# Minibinder contacts with a biotin/lipoyl attachment domain

The target is a biotin/lipoyl attachment domain-containing protein from the Bacteroidota/Chlorobiota group.

Target sequence: MIELKPNQLVIDDTVYETKLTRKFRFRKKYEAPNPKHLNAFIPGVISDIYVKPGQHVKEGDKILILEAMKMKNTVTSEITGKVKEIKVTSGKMVTKNQLLIEFE

Starting binder: SMREEVKALVRAILRKQGILGKVSERKIDRITDLTLKTMAEYGIEQPTYIRHLAKFVIQNVLQ

Predicted structure:
Amino acid sequence: MIELKPNQLVIDDTVYETKLTRKFRFRKKYEAPNPKHLNAFIPGVISDIYVKPGQHVKEGDKILILEAMKMKNTVTSEITGKVKEIKVTSGKMVTKNQLLIEFE
Amino acid sequence: SMREEVKALVRAILRKQGILGKVSERKIDRITDLTLKTMAEYGIEQPTYIRHLAKFVIQNVLQ
Repeated sequence: MIELKPNQLVIDDTVYETKLTRKFRFRKKYEAPNPKHLNAFIPGVISDIYVKPGQHVKEGDKILILEAMKMKNTVTSEITGKVKEIKVTSGKMVTKNQLLIEFE
Repeated sequence: SMREEVKALVRAILRKQGILGKVSERKIDRITDLTLKTMAEYGIEQPTYIRHLAKFVIQNVLQ
């Protein structure tokens, strides 16, 4: 059994994203996500929005609720930054890859 | 395999949430397989989207 060295600790799901990215490069061309864009990862309905343009958020802050897979799912910020624009409103149906929120 | 990569991702999310030891292997497999099914159904291929999907599936299964 190979143990991880102290400087090789798994850094949350970022390390696992890198491994998945290598596999996708062999299947199709991969481009890194734009960290200033929060896109819908699955089709659904926006039920609540907790932020406003100009509002500062920290990583983990609640941004909105996306209703998908028969439940309300809280979407949180992956960055610390300032909300530039909100592209959706409560009650809007959204599609996969649709831009929901832009950050500065 | 893709299944094993998604399963590893599911475990990493559960570990970060502090609940990995509280979730049975059967539930981990169910989360993994539902994530894979949903990936195929909606054409979800981007690693970031797969992670968000896995988080949503975890919420759905463990609610």

All structures and binding effects described here, however plausible, are computed rather than measured.

## Around the target's Phe41 and Asn97

The first variant combines E5K, K16E and Y49R, and the model says it greatly weakens the interface. Binder Tyr49 originally rests against target Phe41 and hydrogen-bonds to Asn97, while binder Glu5 and Lys16 only graze the target. The variant cannot be placed reliably, so its contacts are unknown.

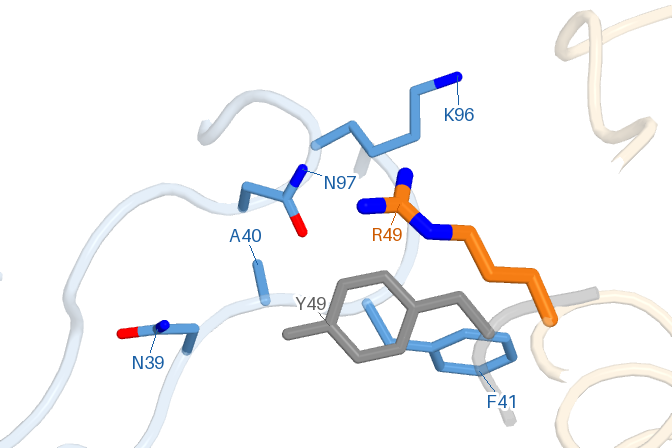
Y49R near target Phe41 and Asn97, with the old side chain gray, the new one orange and target residues blue. Each close-up shows one of several predicted models, with close polar atoms joined by dashes; the text counts only contacts that most of the models share.

In predicted binding, A12P, Y49F and L53V are a long step backward, again without a dependable pose. Phenylalanine lacks the hydroxyl of binder Tyr49, valine shortens a side chain that reaches target Phe41 and Met69, and proline may disrupt helix 1. Any could contribute.

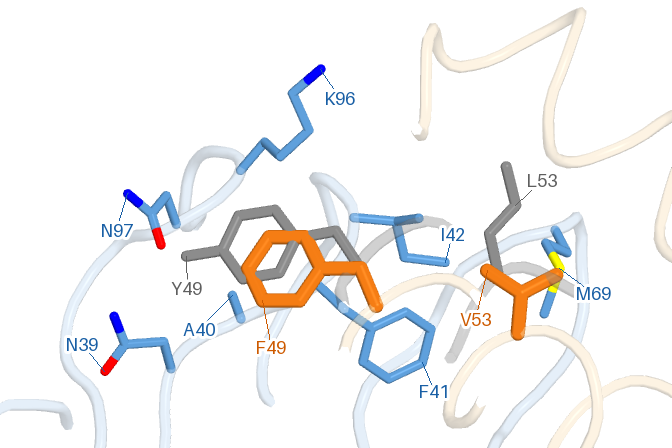
Y49F and L53V near target Phe41, Met69 and Asn97.

For A12R, K16R and I44W, expected affinity declines steeply. Binder Ile44 lies in a loop against target Ile42, where tryptophan may be too bulky, but the variant's placement is too uncertain to check.

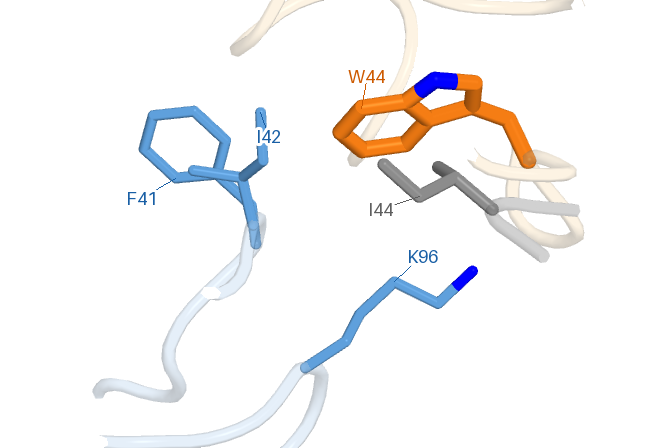
I44W near target Phe41, Ile42 and Lys96.

Y42R, H52L and F56R produce much looser predicted binding, with no trustworthy complex. Binder Tyr42 normally covers target Ile42 and Pro43, and binder Phe56 covers Phe41 and Met69, so arginine brings charge to two nonpolar patches. Leucine also cannot reproduce binder His52's hydrogen bond to target Glu78.

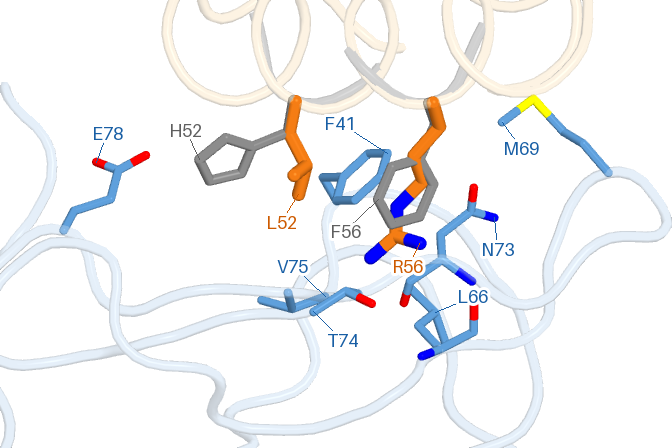
F56R and H52L, overlaid on the earlier pose, near target Phe41, Met69 and Glu78.

T38K with Y49N has a neutral influence on modelled binding. Binder Lys38 touches target Met69 as threonine did, and binder Asn49 keeps the Phe41 contact but loses the hydrogen bond to Asn97. Gains elsewhere, including a salt bridge from binder Lys16 to target Glu59, may compensate. The starting design remains the parent sequence.

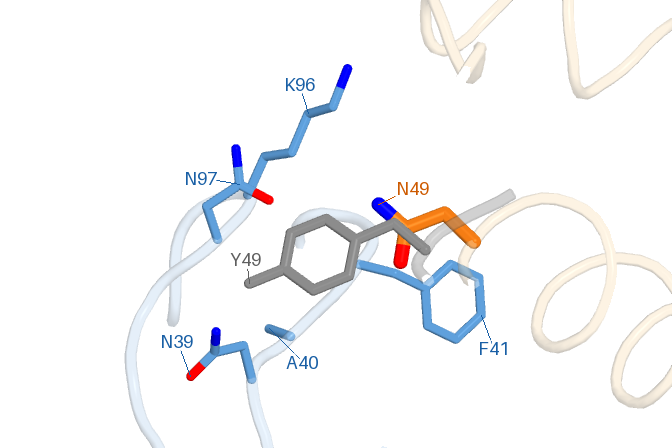
Y49N near target Phe41 and Asn97.

With R51K, L53Y and F56T, predicted binding deteriorates sharply and no pose is convincing. The mutations alter binder Arg51, which forms salt bridges with target Glu17 and Glu78, and two side chains lying against target Phe41 and Met69. Their effects cannot be separated.

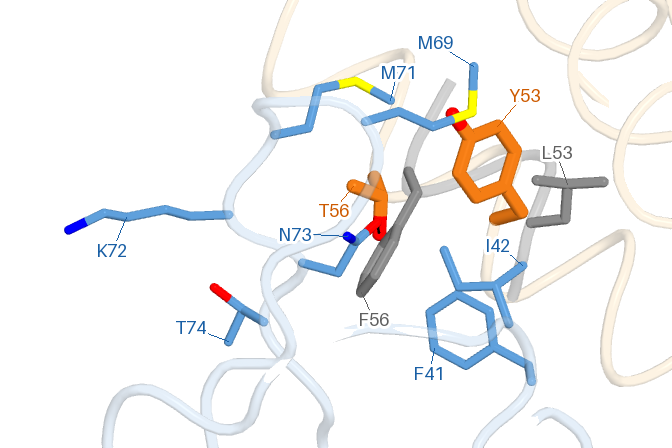
F56T and L53Y near target Phe41, Ile42 and Met69.

## Helix 3, from the target's Tyr30 to its Met69

The model says T48Y, R51Y and H52Q strengthen the interface. The binder shifts, and its Tyr48 lies along target Glu31, Ala32 and Pro33, where threonine made little contact. Binder Tyr51 trades arginine's salt bridges for contact with target Tyr30 and a hydrogen bond to Glu78, and binder Gln52 preserves histidine's bond to that glutamate.

Helix 1 also engages: binder Glu5 pairs with target Lys29, and binder Leu9 meets Phe26 and Tyr30. This broader footprint plausibly explains the gain, and the variant becomes the parent sequence.

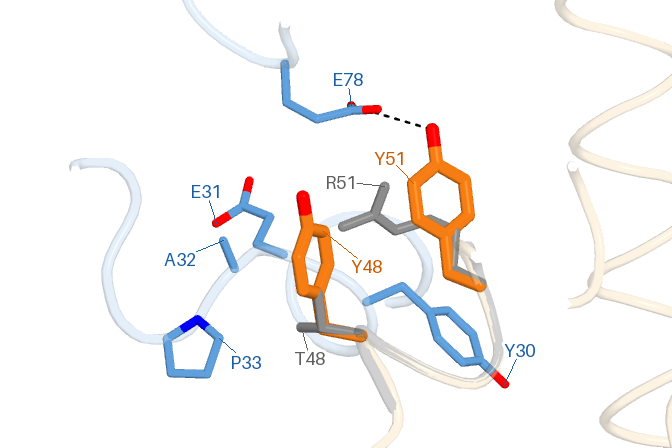
T48Y and R51Y near target Tyr30, Pro33 and Glu78, with the old binder overlaid on the new pose.

Q46K with Y49H is a step backward in predicted binding. Binder Lys46 only brushes target Asn97, while binder His49 retains the hydrogen bond to it and the Phe41 contact, but not tyrosine's contact with Asn39. The links from binder Lys16 to target Glu59 and binder Tyr51 to Glu78 disappear, which may matter more.

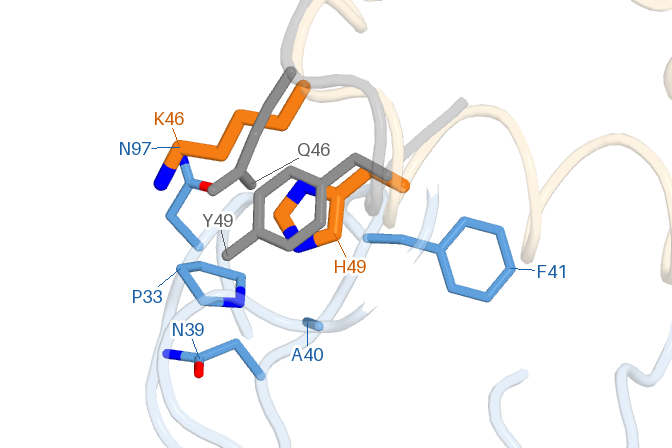
Y49H and Q46K near target Pro33, Phe41 and Asn97.

Expected affinity for P47L, F56Y and N60R falls far below that of the parent sequence. Binder Pro47 normally sits against target Lys29 and Tyr30, Phe56 against Phe41 and Met69, and Asn60 against Met71. All the replacements are larger, but without a credible pose, crowding is only a guess.

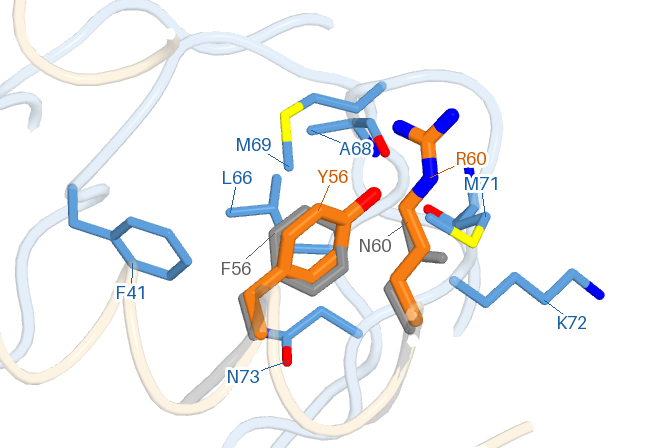
F56Y and N60R, overlaid on the earlier pose, near target Phe41, Met69 and Met71.

Y49N with V57M produces tighter predicted binding. Binder Asn49 touches target Phe41 and this time keeps the Asn97 hydrogen bond, so an aromatic ring seems unnecessary there. Binder Met57 settles against target Met69, which valine scarcely reached, a natural pairing of flexible nonpolar chains. Binder Glu5 also gains a hydrogen bond to target Tyr30, and binder Ala8 meets Phe26. Both mutations enter the parent sequence.

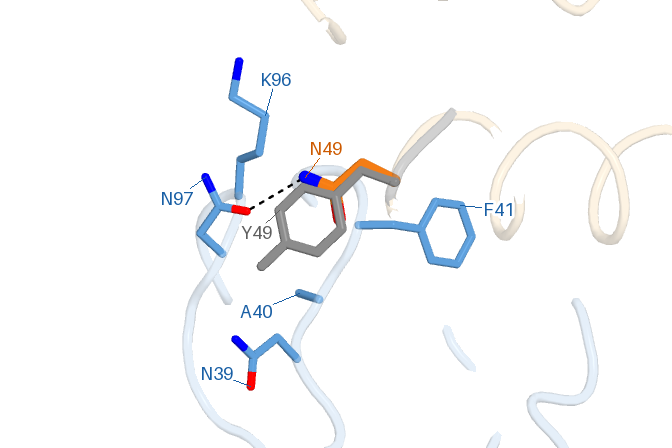
Y49N near target Asn39, Phe41 and Asn97.

P47L, I50Q and Q52K strongly disfavor binding in the model. Binder Lys52 turns glutamine's hydrogen bond with target Glu78 into a salt bridge, binder Leu47 exchanges target Lys29 for Leu9, and position 50 still makes no lasting contact. The pose shifts, and binder Glu5 and Ala8 lose their hold on target Lys29, Tyr30 and Phe26. The new salt bridge apparently cannot repay those losses.

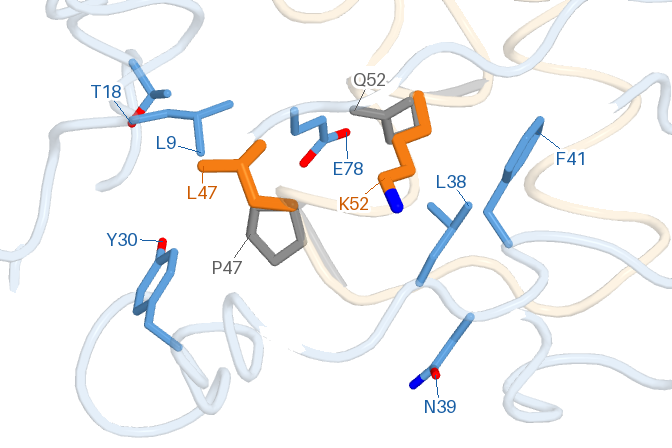
P47L and Q52K near target Leu9, Tyr30 and Glu78, with the old binder overlaid on the new pose.

With R26S, Y48H and Q52L, computed binding deteriorates badly. Binder position 26 has no steady contact before or after. Binder His48 keeps target Pro33 and bonds to Glu78 but gives up Glu31 and Ala32, while binder Leu52 cannot make glutamine's hydrogen bond. The pose moves and the same helix 1 contacts vanish, suggesting that they depend on how helix 3 sits.

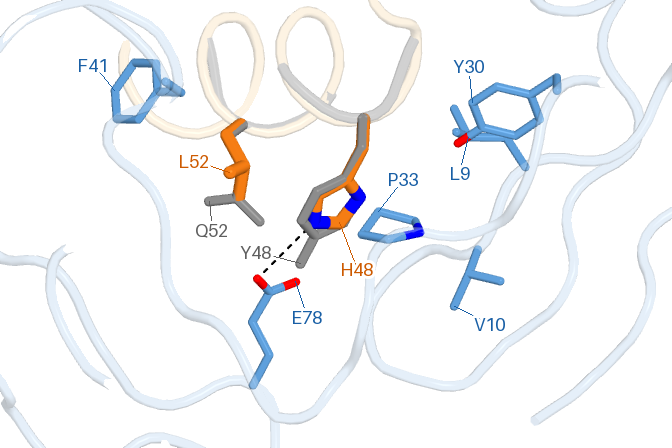
Y48H and Q52L near target Pro33, Phe41 and Glu78, with the old binder overlaid on the new pose.

## Helix 1, the loop before helix 3 and their neighbors

The model says A8L, Q46E and F56A strengthen the interface. Binder Leu8 offers target Phe26 more nonpolar surface than alanine, and binder Glu46 hydrogen-bonds to target Asn97, which glutamine only grazed. Binder Ala56 keeps just Phe41 from phenylalanine's broad patch, yet binder Leu53 regains contact with target Met69. The ring is evidently dispensable in this combination, although its removal may not itself help. This variant becomes the parent sequence.

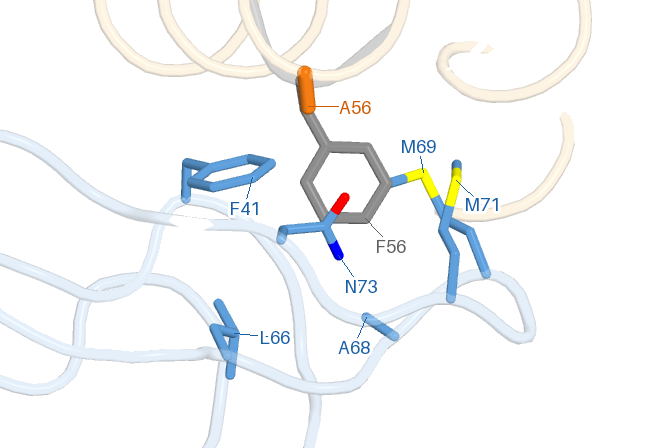
F56A near target Phe41, Met69 and Asn73.

In modelled binding, N49W, I50F and Q52M are a major step backward. Binder Trp49 spreads over target Asn39 to Phe41, and binder Phe50 touches Tyr30 as isoleucine did. However, binder positions 46 and 49 lose their hydrogen bonds to target Asn97, position 52 loses its bond to Glu78, and Leu8 leaves Phe26. Added bulk seems a poor substitute for these interactions.

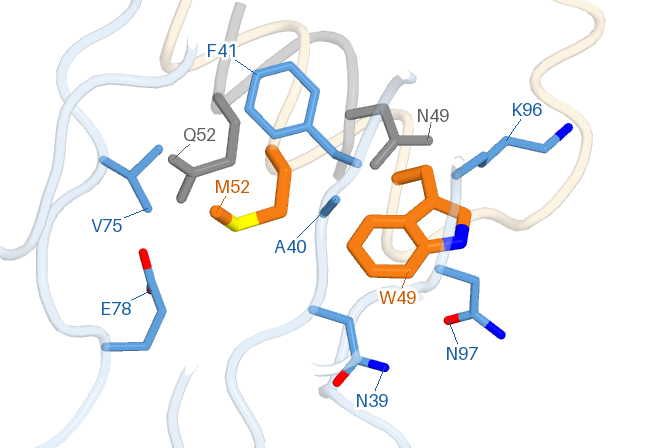
N49W and Q52M near target Phe41, Glu78 and Asn97.

For P47M with Y51R, predicted affinity declines. Binder Met47 keeps proline's partners, and binder Arg51 forms a salt bridge with target Glu78 and a hydrogen bond to the Tyr30 backbone. Yet binder Glu5 loses target Tyr30, and binder Tyr48 loses Pro33. The rigid rings of proline and tyrosine may position their neighbors better.

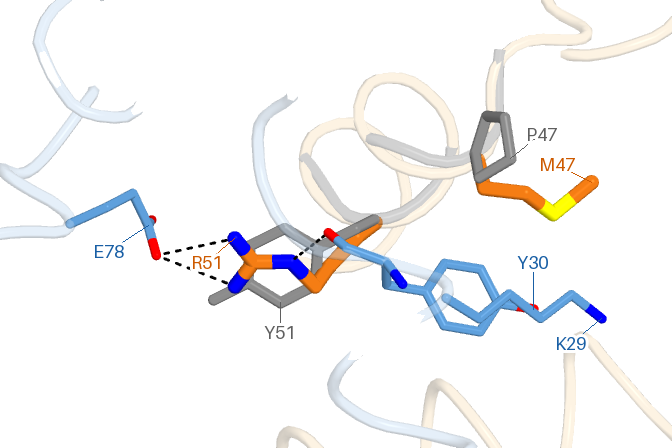
Y51R and P47M near target Lys29, Tyr30 and Glu78.

E46A with Q59V produces looser computed binding. Neither replacement side chain can hydrogen-bond, so binder position 46 releases target Asn97 and position 59 releases the Thr74 backbone. Binder Lys55 also loses its bond to target Thr76. A restored backbone bond between binder Tyr42 and target Lys96 is apparently not enough.

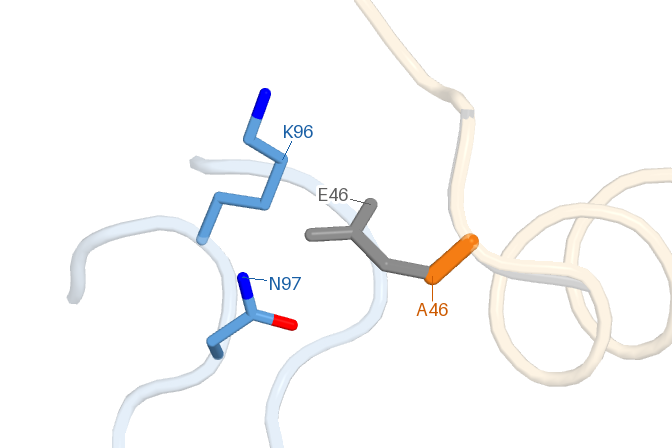
E46A near target Lys96 and Asn97.

K16I, L53F and Q59V heavily disfavor predicted binding. Binder Ile16 cannot form lysine's salt bridge with target Glu59, and binder Val59 again lacks the Thr74 bond. Binder Phe53 keeps target Phe41 but exchanges Met69 for Ile42. Binder Glu5 and Leu8 also lose target Tyr30 and Phe26, so the damage appears widely spread.

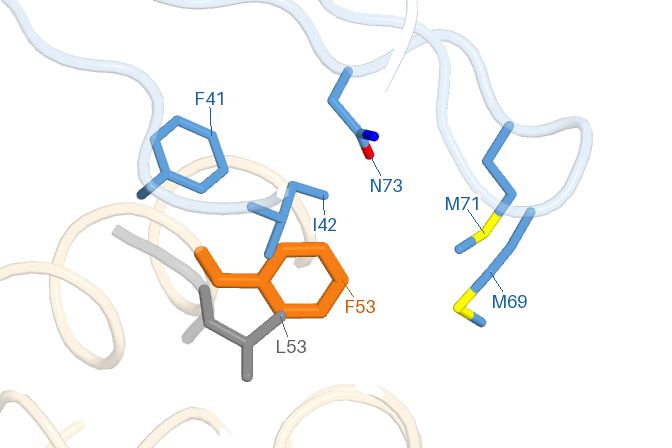
L53F near target Phe41, Ile42 and Met69.

## The whole interface

The best design carries A8L, Q46E, T48Y, Y49N, R51Y, H52Q, F56A and V57M. It has a confidently modelled interface and is predicted to bind far better than the starting design.

Final binder: SMREEVKLLVRAILRKQGILGKVSERKIDRITDLTLKTMAEYGIEEPYNIYQLAKAMIQNVLQ

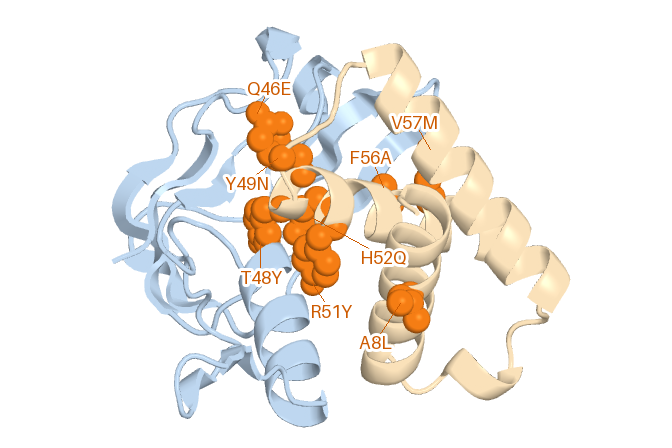
The final complex, with the target pale blue, the binder pale orange and side chains that differ from the start as orange spheres.

Because mutations always come in groups, preferences at single positions are inferences. The predictions favor modest nonpolar side chains, binder Leu53, Ala56 and Met57, over the target's Phe41 and Met69 patch, with binder Tyr42 and Ile44 against target Ile42. Along the target's Lys29 to Pro33 stretch they favor binder Pro47, Tyr48 and Tyr51, supported by binder Leu8 and Leu9 on target Phe26.

The favored polar contacts join binder Glu46 and Asn49 to target Asn97, binder Tyr51, Gln52 and Lys55 to target Glu78, and binder Gln59 to the target's Thr74 backbone. Binder Glu5 and Lys16 supply charges complementary to target Lys29 and Glu59.

The predictions argue against replacing binder Pro47, putting aromatic rings at position 53, or making positions 46, 52 and 59 nonpolar. They also discourage any local gain, even a salt bridge, that comes at the cost of helix 1's contacts with target Phe26 and Tyr30.